A protein surface that mixes charged side chains with oily ones asks two things of a binder: cover the hydrocarbon, and give every charge it takes from water a suitable partner. The MGS-like domain of the carbamoyl phosphate synthase large chain from Lacticaseibacillus paracasei offers such a surface, built from helices and neighbouring loops. The binder is a nanobody, numbered sequentially along its chain, as is the target.

Target sequence: MHLPQFGRALITVKDADKAEATALAKRFREVGYQLVATSGTAKAFEKTGITVSTIEKLDSGQETILEDIANRKIQLVINTMSADKKVSSDGFRIREAAIEHGVPLMTSLDTAGAILKVLELQAFSISPIKS

Starting nanobody: QVQLQESGGGLVQAGGSLRLSCTYSGQTYPIYVAGWFRQAPGKERETVATILLESGSTQYADAVKGRFTISRDNAKDTVYLEMNSLKPEDTAVYYCASREIDDDVRPIYNWGQGTQVTVSS

Modelled complex:
């Protein structure tokens, strides 16, 4: 798995995961990632005071999110929507689009946390003066 | 554009202590990481200590570990470097630096003008 040091992370999680995802979202912001979220997840983040910029907040329109994945405007997808079997669910379609377009996909918060530890080590590197 | 202002440098005897301060202002984007660097005459600039401003996580160069402490006061937009057990080898110009990430997810690096620390034998 190859992740750029900075990028945009799309986060969409089931309700049970929203508290833990919020803590991870704050850490992603700290390492230099901008956050993009589906409407339900974005509402949860906003309730906890996470600042969402116009780029960081995608509306619930699925076509815009899927287009962003297809156009590689999103470098990481964190999607913990339950194994809810609905093919039409936002979580399923986002997961399918990430796989189809080769965007790194994480389906557990444990895996997302492990990647964050790597990004946090890189975040300590305040770039030297173009070495 | 971010401005970084260092203060607290000076002349101190070996074994002594100094506290450096770095206040930042004018940021367009949030600052999440800051650090201290130093450059002695004839040497390349090197990292001294780095801090992640929200979590408080830190890293130190081996040469200063156990003697220097980096900290922050986010309410004052200030980062500190507490330097204890100073040695003549710590003599350098100390620079504060930070990183912003713009709307295109590109890093912007900011540096202060530096403050002189001189440790006499």

The structures and binding changes described here are computed predictions, not experimental observations. In the starting model, the nanobody's CDR2 meets the target's Glu30 and Phe124, CDR3 lies across Phe6, and several side chains gather around Ile126.

## Variant 1: E54Q

With E54Q, predicted affinity falls sharply from the starting design. The CDR2 residue still rests against the target's Glu30 but loses its backbone hydrogen bond there, and the binder's Tyr32 stops packing on Arg29 and Glu30. Removing an acid beside another acid looks sensible, but here the disturbed contacts seem to outweigh any relief.

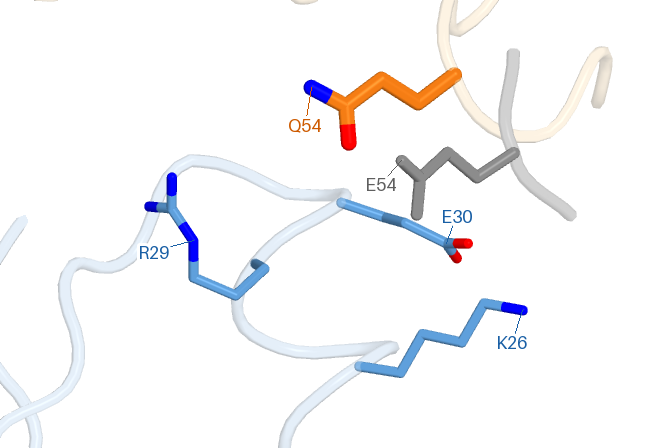
E54Q near the target's Lys26, Arg29 and Glu30, with the old side chain gray, the new one orange and target residues blue. Here and below, any dashes link polar atoms that lie close in one sampled model; the text counts only contacts that most of the models share.

## Variant 2: D102Q

D102Q scores far below the starting design, and no reliable pose emerges. Asp102 in CDR3 bonds to the target's Gln34 through its backbone, which glutamine could also do, so the contacts do not explain the loss.

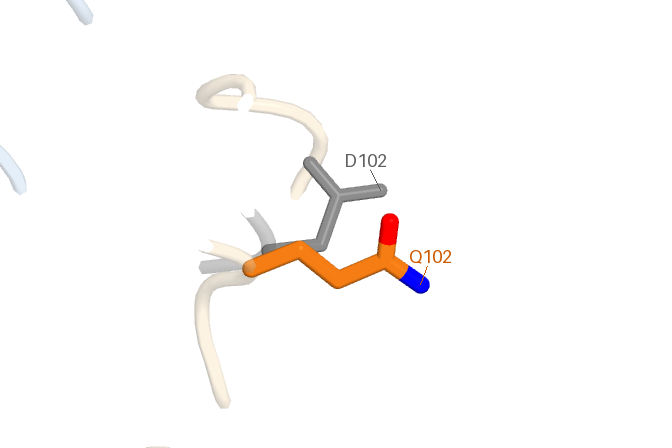
D102Q laid onto the earlier pose, with no target residue close enough to draw.

## Variant 3: Y109M

Predicted affinity drops steeply with Y109M, leaving the binder's placement uncertain. Tyr109 in CDR3 lies against the target's Ile126, and flexible methionine may be a poor substitute for its broad, rigid ring.

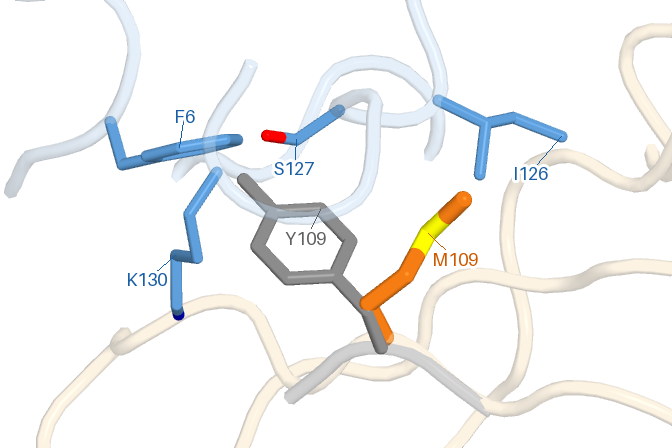
Y109M laid onto the earlier pose, near the target's Phe6, Ile126, Ser127 and Lys130.

## Variant 4: Y32Q

Y32Q scores above the starting design and becomes the running best. In CDR1, Tyr32 hydrogen-bonds to the target's Arg29 and packs on Arg29 and Glu30; the slimmer glutamine keeps only Glu30. The pose shifts. The binder's Val33 trades Ile126 for Phe124, framework Phe37 also reaches that ring, and Thr50 bonds to the backbone of Glu120. The benefit probably comes from this reseating.

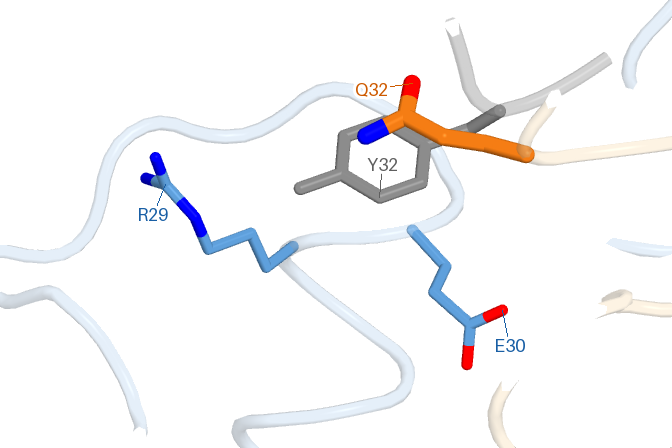
Y32Q beside the target's Arg29 and Glu30.

## Variant 5: L52F/Q59H/V105L

L52F/Q59H/V105L lowers predicted affinity greatly. In CDR2, Leu52 now sits among the target's Arg27, Glu30, Val31 and Glu120, and phenylalanine gives up Arg27. Histidine loses Gln59's hydrogen bond to Glu120 and its contact with Lys117. Leu105 packs on the target's Gly7 and Gln34, apparently too little compensation, though the three effects cannot be separated.

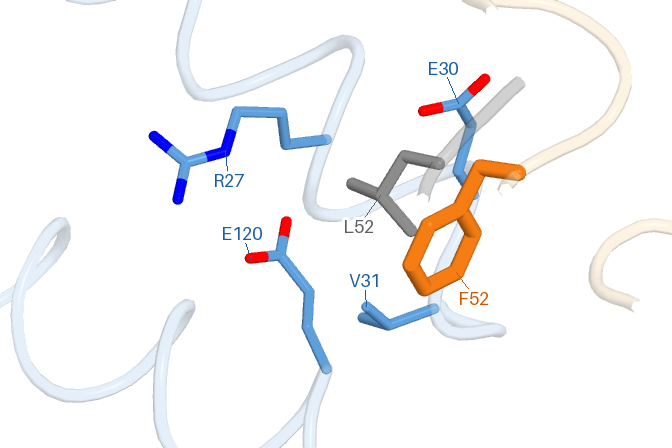
L52F among the target's Arg27, Glu30, Val31 and Glu120.

## Variant 6: L52D/S55V/S98E

This variant, L52D/S55V/S98E, scores far below the running best and has no dependable pose. Asp52 would put a negative charge near the target's Glu30 and Glu120, while Val55 lacks the hydroxyl that bonds to Glu30. Glu98 adds another charge where serine only grazes Phe124. Any of these could contribute.

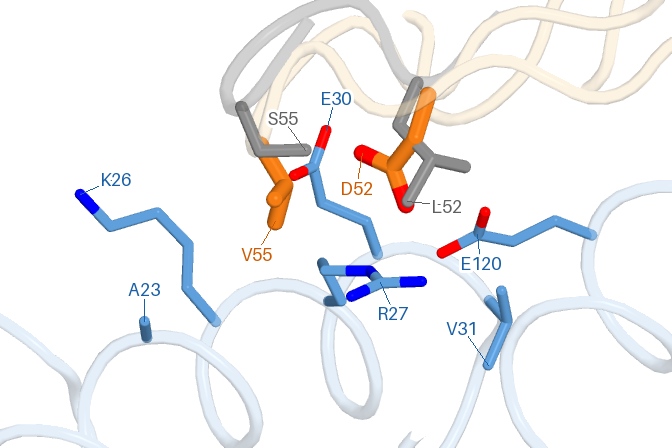
L52D/S55V laid onto the earlier pose, near the target's Arg27, Glu30, Val31 and Glu120.

## Variant 7: E54Q

E54Q, now added to Y32Q, leaves predicted affinity essentially unchanged, and the running best stands. This time glutamine keeps the backbone bond to the target's Glu30 while removing the close approach of like charges. The binder's Leu53 loses its own backbone bond to Glu30, perhaps cancelling the benefit. A mutation's cost evidently depends on its surroundings.

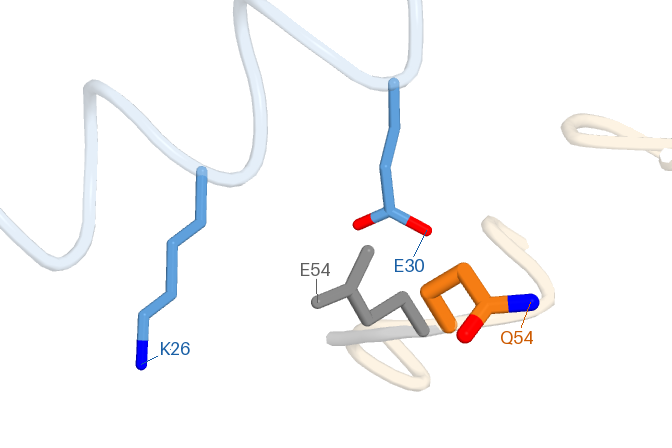
E54Q beside the target's Lys26 and Glu30.

## Variant 8: G35F/S57T/Y109F

A large fall in predicted affinity follows G35F/S57T/Y109F. The pose moves, and both new phenylalanines lie on the target's Ser127 and Pro128, away from Phe124. Thr57 meets Phe124 instead of making serine's hydrogen bonds to Arg27 and Glu120. The binder's Val33 and Phe37 also leave Phe124, suggesting that the new packing displaces a more valuable arrangement.

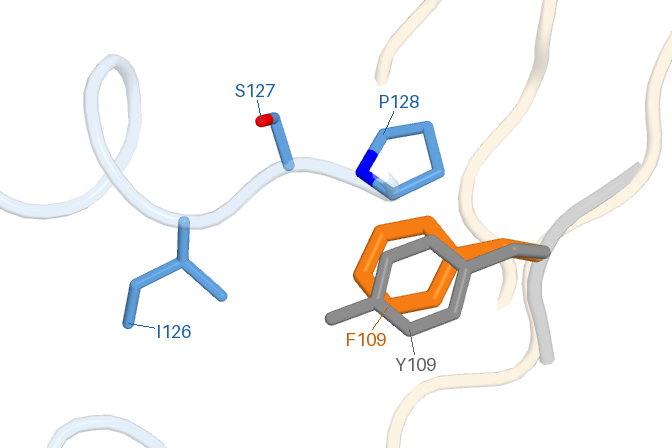
Y109F near the target's Ile126, Ser127 and Pro128, with the old binder laid onto the new pose.

## Variant 9: Y109N

Y109N scores below the running best. Tyr109 packs on the target's Phe124, whereas the small, polar asparagine lies by Ile126 and Ser127 in a shifted pose. The binder's Phe37 loses Phe124, and Thr50 its bond to Glu120. As with methionine, the result suggests that tyrosine's ring helps seat the nanobody.

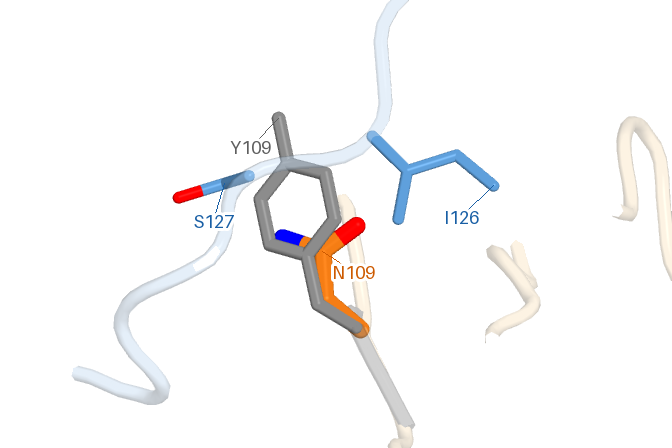
Y109N near the target's Ile126 and Ser127, with the old binder laid onto the new pose.

## Variant 10: A34M/E54Q/E100Q

Predicted affinity rises with A34M/E54Q/E100Q, and all three mutations join Y32Q in the running best. The binder's Met34, like alanine, only brushes the target's Phe124, and residue 100 has no lasting contact in either form. Gln54 again removes the like-charge pairing with Glu30 at the cost of Leu53's backbone bond, while the binder's Arg99 gains packing on Ala123. Since E54Q alone makes little difference on this background, the other mutations probably contribute, perhaps through loop shape or overall charge.

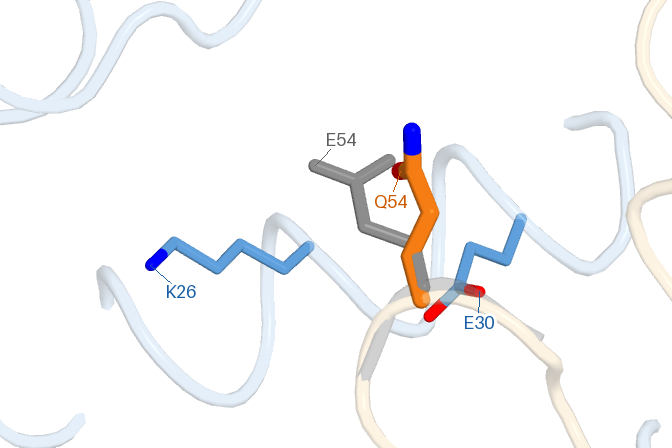
E54Q beside the target's Lys26 and Glu30.

## Variant 11: V33I/L53P/V105P

V33I/L53P/V105P comes in below the running best. Ile33 keeps valine's contacts with the target's Ala123 and Phe124, and the prolines replace residues at the fringe of the interface. New framework contacts appear, but the binder's Arg99 loses its bond to Glu30's backbone and its packing on Val31, and Thr50 leaves Leu121. Proline's constraint on the loops may be involved.

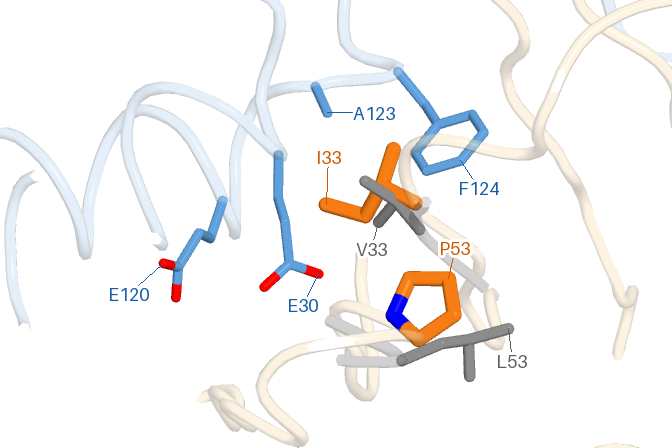
V33I/L53P near the target's Glu30, Glu120, Ala123 and Phe124.

## Variant 12: L52M

L52M brings a steep fall in predicted affinity. Methionine still touches the target's Glu30 and Glu120 but loses Arg27 and Val31, and the binder's Ser57 no longer packs on Arg27. Hydrophobicity alone seems insufficient: leucine's branched shape apparently fits this hollow better.

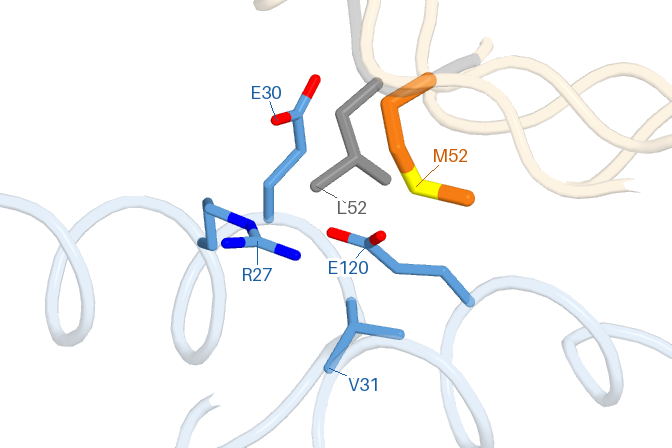
L52M among the target's Arg27, Glu30, Val31 and Glu120.

## Variant 13: Q32Y/Q54E/Y109D

Q32Y/Q54E/Y109D scores far below the running best, with no trustworthy pose. The reversions restore a bulky ring and an acid near the target's Glu30. Aspartate replaces Tyr109, which packs on Phe124 and hydrogen-bonds to Ser125. Losing that ring is a plausible cause, though it is not isolated here.

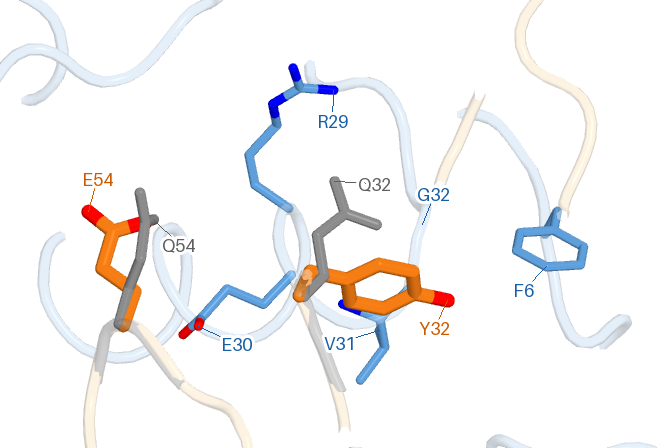
Q32Y/Q54E laid onto the earlier pose, near the target's Arg29, Glu30 and Val31.

## Variant 14: V33I/G35I/T50N

With V33I/G35I/T50N, predicted affinity falls heavily and the pose becomes uncertain. All three positions face the target's Phe124, so the isoleucines may crowd it. Asparagine also replaces Thr50, which combines a bond to Glu120's backbone with packing on Leu121 and Phe124.

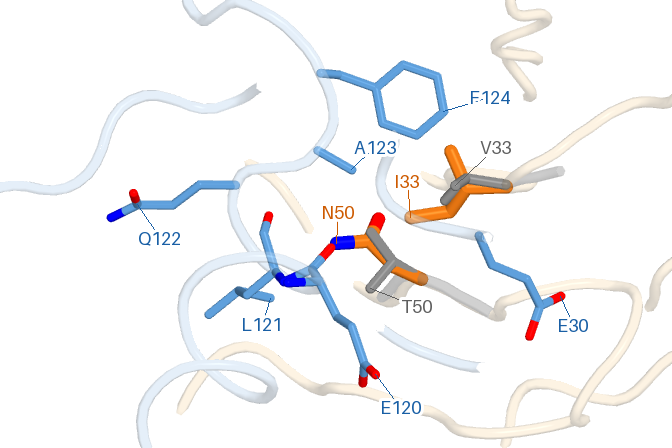
V33I/T50N laid onto the earlier pose, near the target's Glu120, Leu121, Ala123 and Phe124.

## Variant 15: Q54H/V105L/P107F

Q54H/V105L/P107F scores far below the running best and yields no convincing pose. Histidine puts a ring beside the target's Glu30, and leucine enlarges a peripheral residue. Phenylalanine replaces Pro107, which rests on the target's Phe6 and may help shape CDR3. The individual effects remain unresolved.

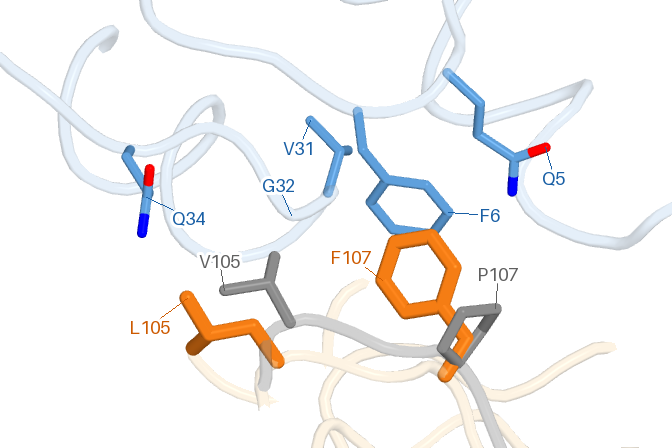
V105L/P107F laid onto the earlier pose, near the target's Phe6, Gly32 and Gln34.

## Variant 16: S57T

Although S57T adds only a methyl group, predicted affinity falls sharply. Ser57 hydrogen-bonds to the target's Arg27 and Glu120; threonine instead packs on Phe124 in a shifted pose, as in variant 8. The binder's Val33 and Phe37 lose that ring. The polar site seems to have little room for a branched side chain.

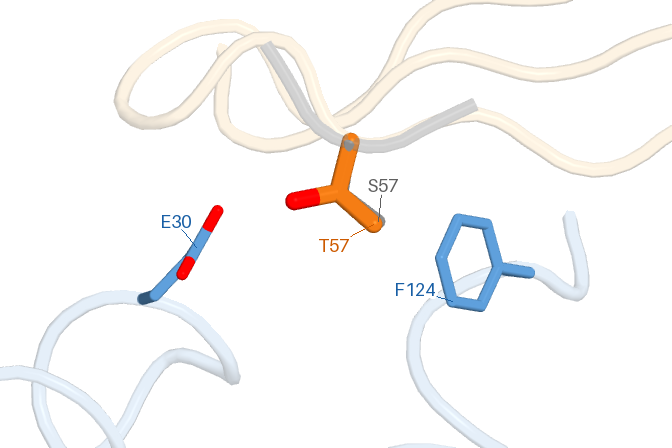
S57T near the target's Glu30 and Phe124, with the old binder laid onto the new pose.

## Variant 17: Q54K/A97G/R99Y

Q54K/A97G/R99Y scores far below the running best, without a reliable pose. Lysine might pair with the target's Glu30, but glycine removes Ala97's methyl from Phe124. Tyrosine cannot readily imitate Arg99, which bonds to the backbones of Glu30, Val31 and Ala123 while packing on Phe6 and Phe124. That loss is a likely, unproven contributor.

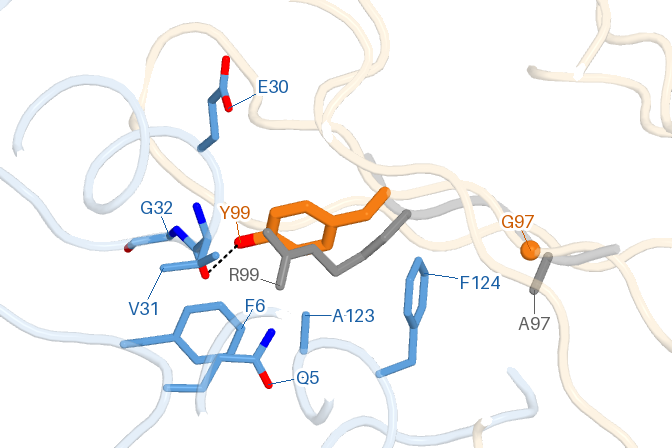
A97G/R99Y near the target's Phe6, Glu30, Val31, Ala123 and Phe124.

## What the site asks for

The best design overall is variant 10, carrying Y32Q/A34M/E54Q/E100Q. It scores far above the starting design, and its interface is modelled with confidence.

Final nanobody: QVQLQESGGGLVQAGGSLRLSCTYSGQTYPIQVMGWFRQAPGKERETVATILLQSGSTQYADAVKGRFTISRDNAKDTVYLEMNSLKPEDTAVYYCASRQIDDDVRPIYNWGQGTQVTVSS

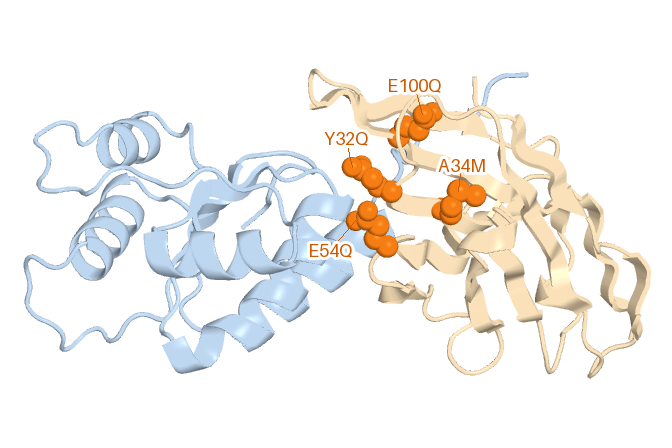
The final complex, with the target pale blue, the binder pale orange and side chains that differ from the start as orange spheres.

The predictions favor enclosing the target's Phe124 with the binder's compact Val33, Thr50 and Ala97 and aromatic Phe37 and Tyr109, while Ile101 and Pro107 cover Phe6. Arg99 bridges these patches and bonds to the target's backbone.

Along the charged helices, they favor branched leucine at binder position 52, small hydroxyls at 55 and 57, and an amide at 59 facing Glu120. Beside the target's Glu30, glutamine is preferred to tyrosine at 32, and suits 54 once that change is made.

The predictions discourage giving up Tyr109, reshaping Leu52 or enlarging Ser57. Combinations that crowd Phe124 or add acids near Glu30 also fare poorly, as do shifts that draw the binder's hydrophobic cluster off Phe124 toward Ile126 and beyond.